A tyrosine sits on a helix of the bacterial protein BolA, in a stretch it shares with a leucine, a valine and a histidine. That helix and the strands beside it form the site for the antibody Fv explored here.

The target sequence is: MTADNIRQKLEEAFKPELIEIIDHSAAHAGHAGNKGGGHFHVTLVSTQFEGKSLVQRHQLVYQALGDMMKDEIHALGINALTPSENS

The starting design is: VH: QVQLQQSGPRLVRPSQTLSLTCAISGDSINSKDYLWSWIRQSPSRGLEWLGRTTFWKSWENDYAVSVKSRITVNPDTSRNQFTLQLNSVTPEDTALYYCARHTGVGGIIHSDFAYWGQGTLVTVSS VL: QSALTQPASVSGSPGQSITISCTGTSSDVIRMISISWYQQHPDKAPKVLLYEVSERPSGVSSRFSGSKSGNTASLTISGLQAEDQADYHCSSLIHTFTVVFGGGTKLTVL

Backbone model:
Amino acid sequence: MTADNIRQKLEEAFKPELIEIIDHSAAHAGHAGNKGGGHFHVTLVSTQFEGKSLVQRHQLVYQALGDMMKDEIHALGINALTPSENS
Amino acid sequence: QVQLQQSGPRLVRPSQTLSLTCAISGDSINSKDYLWSWIRQSPSRGLEWLGRTTFWKSWENDYAVSVKSRITVNPDTSRNQFTLQLNSVTPEDTALYYCARHTGVGGIIHSDFAYWGQGTLVTVSS
Amino acid sequence: QSALTQPASVSGSPGQSITISCTGTSSDVIRMISISWYQQHPDKAPKVLLYEVSERPSGVSSRFSGSKSGNTASLTISGLQAEDQADYHCSSLIHTFTVVFGGGTKLTVL
């Protein structure tokens, strides 16, 4: 399952204190063209985001997911926080 | 009813700085939901994204590689507007300039430019 | 810099379906993140038709649909109408989360 692969890659890359993955395809019901790729929102809490800007955190997540961004993931929402930002 | 209203000079001499302003109504520039960009269009280059500013914990800017050494985008929360400054212009900077908004809800970056300013044709000529 | 490649022009007859492609190079444009499509009539600002590959904003006809496979995104216009005659642009975020546009496609409706 795509969500399981996302979880595995993000756990390996960030060793997060919290990881949540939501498939948003049902929230976008009736959208044409969503045949082979999904819409996901991920929430990560990790010290690896310390000192990183919004764009830098996105870059790190996309790098960790690698080639999944080509076909398996059509859209990805990223909420990447440090432990102190999660309080 | 978000509206983007542009202003600024239409003629700029080579080597000078091109400055444009985009005033925002119906929304707040420091909303964490949106990113604010400058885009230009010319017959030879088509649409070309130049850069953006966004408020996420602090103001962050991102610029296209092609103009990164010459560009600054500045937010102004007190006037609810943002500006483009492009230094050291040449005739190749002649273009129709747009400001535009795209979405960043919840830390998500999209390229969904749904709101555009009216456009400002800037000519760089001596 | 790498760019998104679109055909310069496409044509179709009223009632037909047409597809416009948008291709990134695999070595220079990584993954074509957050693909969007725009329609532009003469002397007007671009109007977003699709974002995130296939999402239609409110008010955009269901005749416009989008898909992606590998490094190629496609815009399909079904039931082609005279008003669809315009320029069409694709855009993508790239790996640095900056934005690139394709060169544009002129659609002619017979």
């Amino acid at each position: 399952m795509t969500a399981d692969n996302i979880r595995q890659k993000l756990e390996e890359a960030f060793k997060p204190e919290l990881i949540e993955i939501i498939d948003h395809s049902a929230a976008h019901a009736g959208h044409a063209g969503n045949k082979g790729g999904g819409h996901f929102h991920v929430t990560l809490v990790s010290t690896q985001f310390e000192g990183k800007s919004l764009v830098q955190r996105h870059q790190l997540v996309y790098q960790a997911l690698g080639d999944m961004m080509k076909d398996e993931i059509h859209a990805l929402g990223i909420n990447a926080l440090t432990p102190s930002e999660n309080s | 009813q978000v509206q983007l209203q542009q202003s600024g000079p239409r003629l700029v001499r080579p080597s000078q700085t091109l400055s444009l302003t985009c005033a925002i109504s119906g929304d707040s520039i420091n909303s964490k939901d949106y990113l604010w960009s400058w885009i230009r269009q010319s017959p030879s280059r088509g649409l070309e994204w130049l850069g953006r500013t966004t408020f996420w914990k602090s103001w962050e800017n991102d610029y296209a590689v092609s103009v990164k050494s010459r560009i600054t985008v500045n937010p102004d929360t007190s006037r609810n507007q943002f500006t483009l400054q492009l230094n050291s212009v040449t005739p190749e900077d002649t273009a129709l300039y747009y400001c535009a908004r795209h979405t960043g809800v919840g830390g998500i970056i999209h390229s969904d430019f749904a709101y555009w300013g009216q456009g400002t044709l800037v000519t760089v000529s001596s | 810099q790498s760019a998104l490649t679109q055909p310069a022009s496409v044509s179709g007859s009223p009632g037909q379906s047409i597809t416009i492609s948008c291709t990134g190079t695999s070595s220079d444009v990584i993954r074509m993140i957050s693909i969007s499509w725009y329609q532009q009539h003469p002397d007007k600002a671009p109007k977003v038709l699709l974002y995130e590959v296939s999402e239609r904003p409110s008010g955009v006809s269901s005749r416009f649909s989008g898909s992606k496979s590998g490094n190629t995104a496609s815009l399909t216009i079904s039931g082609l109408q005279a008003e669809d005659q315009a320029d069409y642009h694709c855009s993508s975020l790239i790996h640095t989360f900056t934005v690139v546009f394709g060169g544009g496609t002129k659609l002619t409706v017979l």

All structures and binding effects here are computed, and none has been measured. Numbering runs sequentially along each chain. Each variant is compared with the parent, the best design so far, and a mutation carries forward only when its variant becomes the new parent.

## Heavy-chain I109T

Heavy-chain I109, in CDR-H3, rests against BolA's L54, V55 and H58. What does threonine do in its place? The mutation is predicted to weaken binding. No reliable pose emerges, but a smaller, more polar side chain probably covers this largely hydrophobic patch less well.

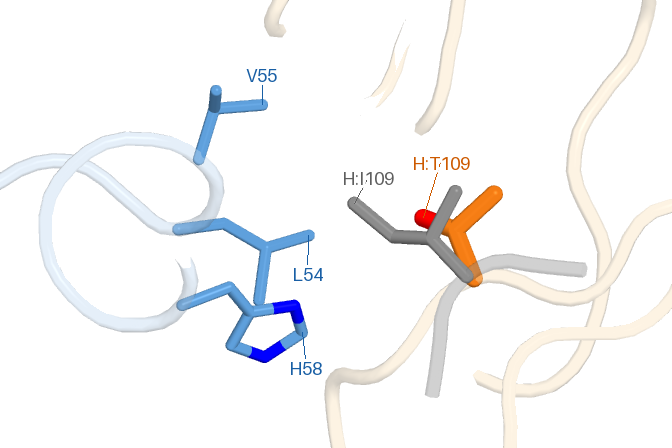
Heavy-chain I109T, with the old side chain in gray, the new one in orange and target L54, V55 and H58 in blue. In every panel, a dashed line is a polar contact in that particular model; a bond that most other predictions lack is treated as absent in the text.

## Light-chain S54D

Light-chain S54, in CDR-H2's light-chain counterpart CDR-L2, only grazes target H39. How does aspartate compare? It outperforms serine by a wide margin in silico, and this variant becomes the parent. The aspartate hydrogen-bonds to H39, a natural partner for a carboxylate, and the backbone of light-chain H95 gains a hydrogen bond to target Q59. Both may contribute.

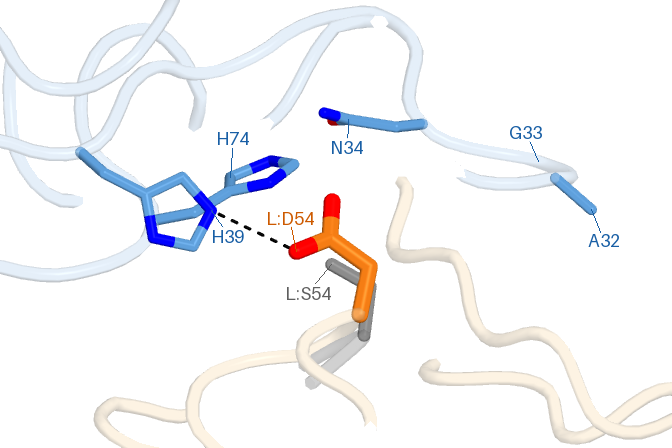
Light-chain S54D with target A32, G33, N34, H39 and H74.

## Heavy-chain E60I

In CDR-H2, heavy-chain E60 touches target S53 and L54 and hydrogen-bonds to the L54 backbone. Can isoleucine take over? The predicted effect is strongly negative, and the variant cannot be placed with confidence. L54 begins a helix, where exposed backbone NH groups welcome a carboxylate, so losing that bond is the likely cost.

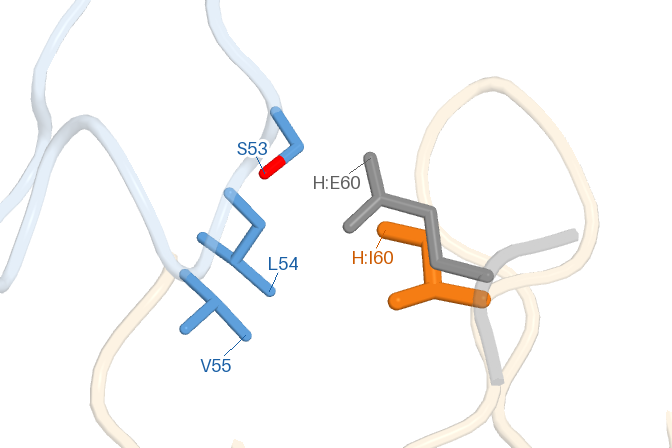
Heavy-chain E60I beside target S53, L54 and V55.

## Heavy-chain G106N

Heavy-chain G106, in CDR-H3, makes faint contact with target I78. What happens when it becomes asparagine? The mutation is predicted to strengthen binding and joins the parent. The asparagine merely brushes target H41, so the contacts do not explain the gain. One possibility is that replacing glycine steadies the loop.

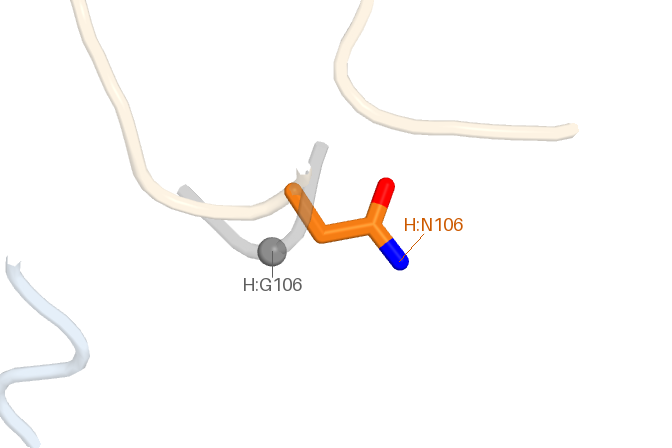
Heavy-chain G106N, with no target residue near enough to draw.

## Heavy-chain I108Y

Heavy-chain I108 lies against G77 in a BolA strand. How does the larger tyrosine fare? Predicted binding is about the same, so the parent keeps isoleucine. Tyrosine retains the G77 contact and reaches target H41, both packing against it and forming a hydrogen bond. The cost of accommodating the ring may offset these additions.

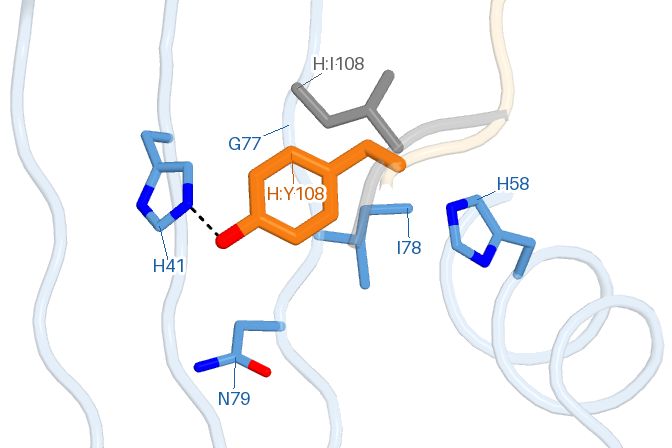
Heavy-chain I108Y with target H41, H58, G77, I78 and N79.

## Light-chain F97R

Light-chain F97, in CDR-L3, spans V55, H58, Q59 and Y62 on the target helix. What if it becomes arginine? The variant badly underperforms in silico and has no dependable pose. A flexible, charged side chain is probably a poor substitute for a flat, nonpolar ring on this surface.

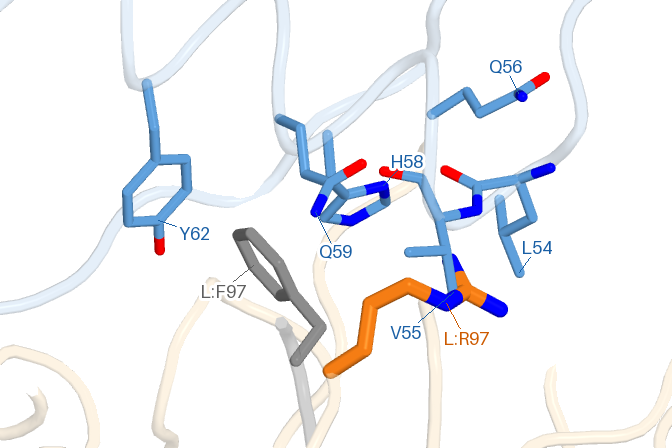
Light-chain F97R, overlaid on the parent's pose, with target V55, H58, Q59 and Y62.

## Heavy-chain I109Y

Heavy-chain I109 contacts target L54, V55 and H58, and in this parent its backbone also hydrogen-bonds to H58. Does tyrosine suit the position? It is predicted to weaken binding sharply, and the pose is uncertain. Taken with the threonine result, this suggests a space that needs a hydrophobic side chain of moderate size.

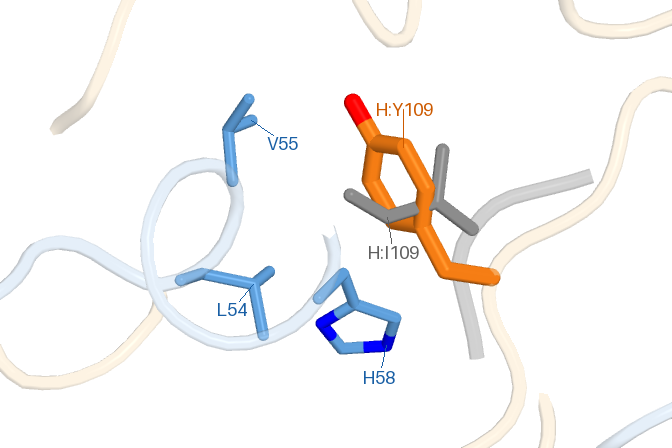
Heavy-chain I109Y next to target L54, V55 and H58.

## Heavy-chain K57R

Heavy-chain K57, in CDR-H2, leans on target E85. What difference does arginine make? The predicted effect is neutral, and lysine stays. Arginine keeps the contact and adds a salt bridge with E85 and a hydrogen bond to its backbone. Competition from water may leave those bonds with little net value.

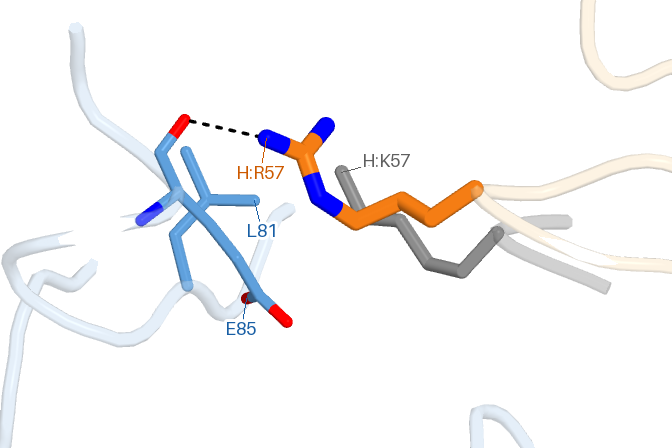
Heavy-chain K57R with target L81 and E85.

## Heavy-chain G104Y

Heavy-chain G104, in CDR-H3, has no lasting contact with BolA. What comes of putting tyrosine there? The variant outperforms the parent in silico and replaces it. The new ring settles against target L54, plausibly burying more of that hydrophobic side chain.

The wider interface shifts too. Heavy-chain D62 meets target V55, heavy-chain I108 reaches target L76, and heavy-chain G107 forms a backbone-to-backbone hydrogen bond with target I78. Meanwhile, heavy-chain I109 leaves target V55, light-chain E52 leaves target A75, and light-chain D54 loses its bond to target H39. The benefit may reflect this rearrangement as well as the ring's own contact.

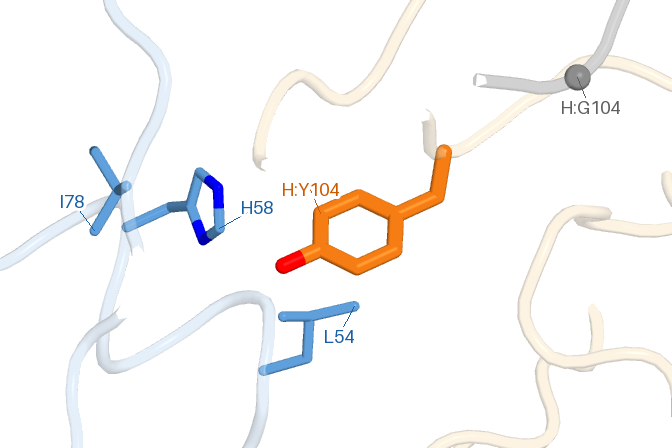
Heavy-chain G104Y, with the earlier binder overlaid on the variant's pose, near target L54, H58 and I78.

## Heavy-chain W56F

Heavy-chain W56, in CDR-H2, presses against target L54 and R57. How does the smaller phenylalanine compare? The two perform about equally in silico, so tryptophan remains. Phenylalanine touches the same residues, which suggests that a single aromatic ring is enough.

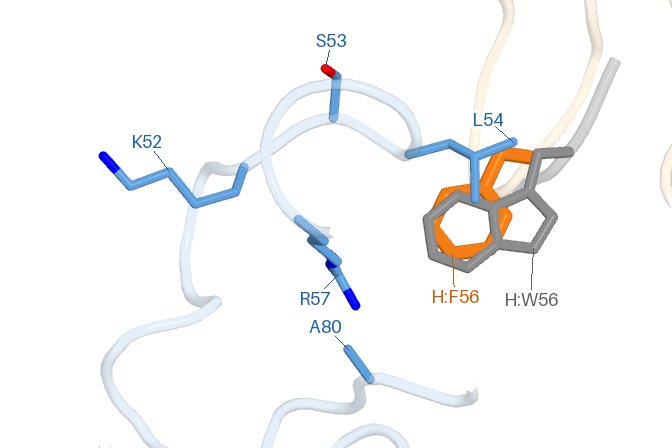
Heavy-chain W56F among target K52, S53, L54, R57 and A80.

## Light-chain T96Q

Light-chain T96, in CDR-L3, skims target V55 and Q59. What does the longer glutamine do? Its predicted effect is negative, although its backbone hydrogen-bonds to Q59. The contacts offer no clear cause, but the branched threonine may help shape the loop that carries light-chain F97.

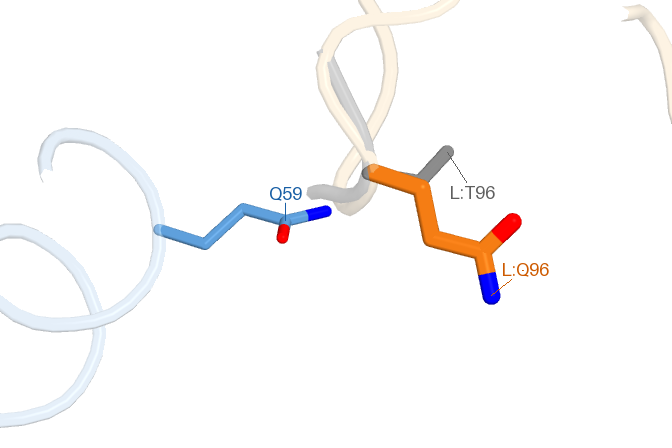
Light-chain T96Q beside target Q59.

## Heavy-chain G107K

Heavy-chain G107 pairs its backbone with that of target I78. What follows when it becomes lysine? The mutation is predicted to weaken binding greatly. Yet the I78 bond survives, the lysine lies along target G77, I78 and N79, and its backbone bonds to target H58. Light-chain R31 also bonds to the backbone of target G66, and light-chain D54 touches target H31.

These contacts do not account for the loss. Loop strain or a partly buried charge might.

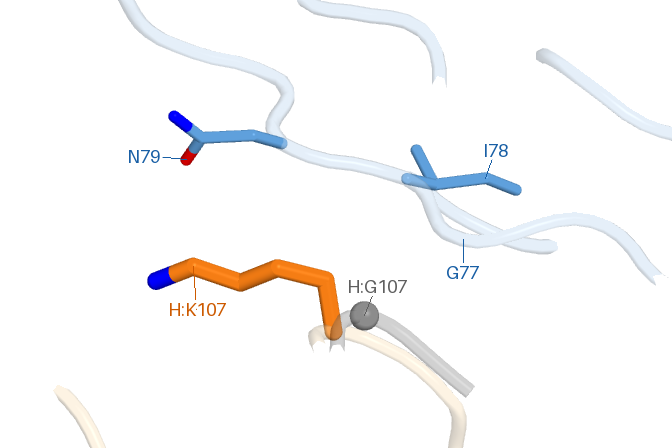
Heavy-chain G107K with target G77, I78 and N79.

## Light-chain I33V

Light-chain I33, in CDR-L1, sits against target Y62. Does trimming it to valine matter? Predicted binding hardly moves, and the parent is unchanged. Valine contacts target H74 instead, while light-chain D54 bonds to the backbone of target G33, so the loss and gains may balance.

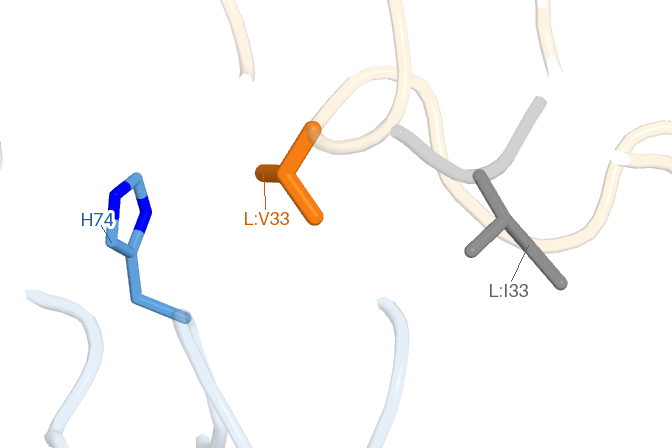
Light-chain I33V, with the parent overlaid on the variant's pose, near target H74.

## Light-chain F97R in a new parent

Light-chain F97 still covers target V55, H58, Q59 and Y62. How does arginine fare now that heavy-chain Y104 is present? The predicted effect is again strongly negative. Of those contacts, arginine keeps only V55. A new hydrogen bond from light-chain E55 to target H28 apparently cannot make up for the lost packing.

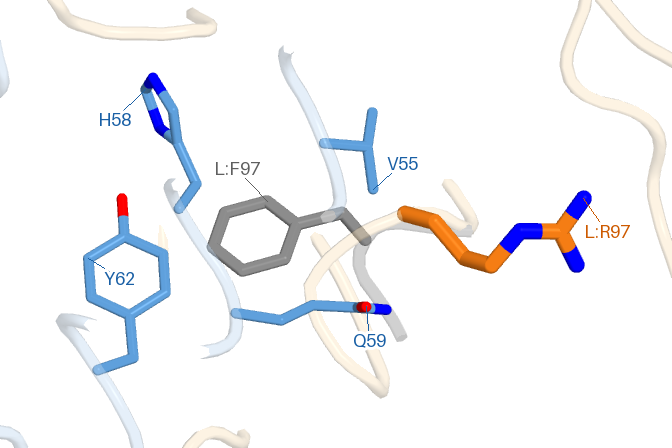
Light-chain F97R with target V55, H58, Q59 and Y62.

## Heavy-chain E60L

Heavy-chain E60 touches target S53 and hydrogen-bonds to the backbone of target L54. Can leucine stand in? The variant underperforms severely in silico, with no trustworthy pose. Like isoleucine, leucine has a side chain that cannot accept a hydrogen bond, which again points to the importance of capping the helix.

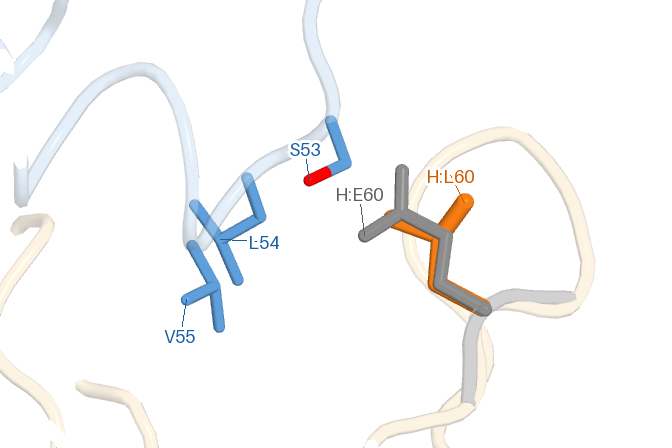
Heavy-chain E60L, overlaid on the parent's pose, with target S53, L54 and V55.

## Heavy-chain I108Y in a new parent

Heavy-chain I108 now contacts both L76 and G77 of BolA. What does tyrosine do in this setting? This time it is predicted to weaken binding, despite touching target A75, L76 and G77 and bonding to the G77 backbone. The same mutation is neutral before heavy-chain G104Y, so the resettled loop may have less room for a ring.

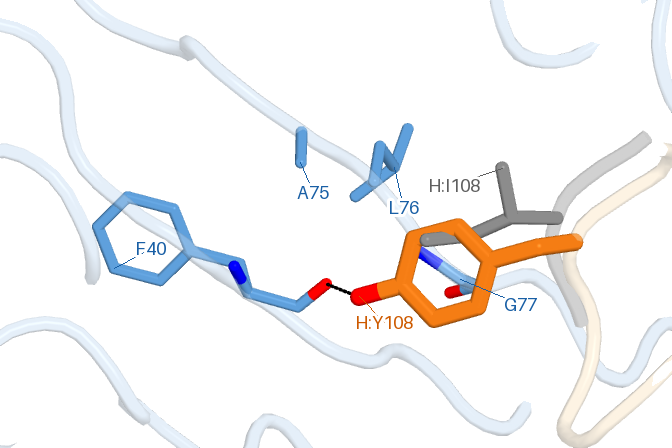
Heavy-chain I108Y with target F40, A75, L76 and G77.

## Light-chain F97I

Light-chain F97 lies across target V55, H58, Q59 and Y62. Would isoleucine, also nonpolar, serve? The predicted effect is negative, though milder than with arginine. Isoleucine holds V55 and Q59 but loses H58 and Y62, while light-chain T96 picks up a contact with Y62. The target's two rings seem to favor an aromatic partner.

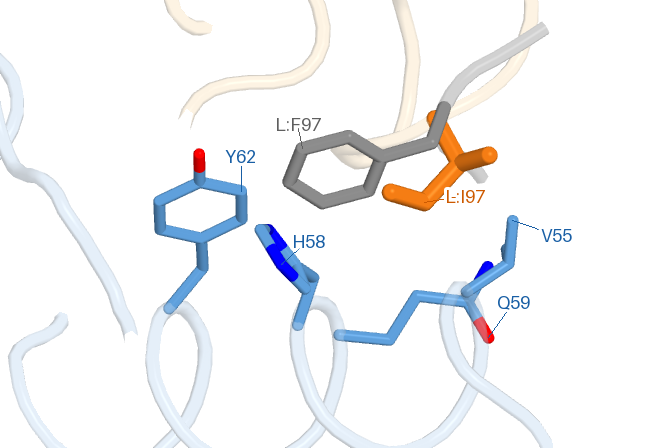
Light-chain F97I beside target V55, H58, Q59 and Y62.

## Light-chain E55D

Light-chain E55, in CDR-L2, only just reaches target H28. What if it is shortened to aspartate? Predicted binding is essentially unchanged, and glutamate stays. Aspartate makes no persistent target contact, suggesting that this position contributes little.

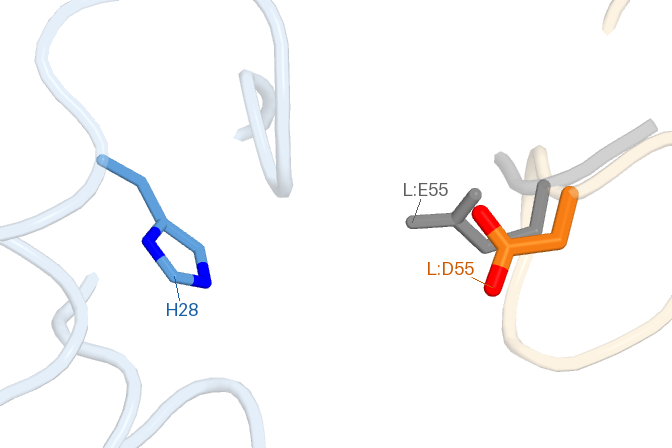
Light-chain E55D near target H28.

## What BolA wants from a binder

The best design combines light-chain S54D with heavy-chain G106N and G104Y. It far outperforms the starting design in silico, and its interface is modelled with confidence.

Its sequence is: VH: QVQLQQSGPRLVRPSQTLSLTCAISGDSINSKDYLWSWIRQSPSRGLEWLGRTTFWKSWENDYAVSVKSRITVNPDTSRNQFTLQLNSVTPEDTALYYCARHTYVNGIIHSDFAYWGQGTLVTVSS VL: QSALTQPASVSGSPGQSITISCTGTSSDVIRMISISWYQQHPDKAPKVLLYEVDERPSGVSSRFSGSKSGNTASLTISGLQAEDQADYHCSSLIHTFTVVFGGGTKLTVL

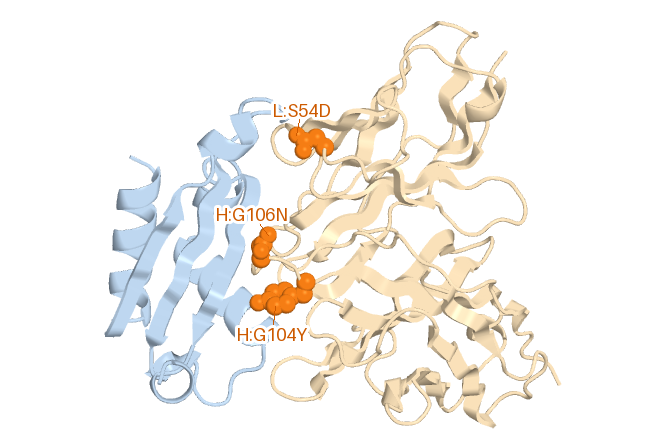
The final complex, with BolA in pale blue, the binder in pale orange and the side chains that differ from the start as orange spheres.

The predictions favor close, nonpolar coverage of the target helix from L54 to Y62. That means an aromatic ring at light-chain 97 and a moderately sized hydrophobic residue, here isoleucine, at heavy-chain 109. Around target L54, they favor tyrosine over glycine at heavy-chain 104 and accept either tryptophan or phenylalanine at heavy-chain 56. The start of the helix appears to need a hydrogen-bond acceptor, supplied by heavy-chain E60.

Along the target strand from L76 to I78, the predictions favor glycine at heavy-chain 107 and isoleucine at 108. Light-chain D54 and heavy-chain N106 each help when introduced, although neither holds a steady target contact in the final model. Conservative swaps at heavy-chain 57 and light-chain 33 and 55 make little difference.

The changes to avoid, by these predictions, are a long, positively charged side chain at light-chain 97 or heavy-chain 107, an aliphatic one at heavy-chain 60, tyrosine at heavy-chain 108 or 109, threonine at heavy-chain 109 and glutamine at light-chain 96. Extra contacts alone are a poor guide, since several variants add hydrogen bonds with no predicted gain in binding.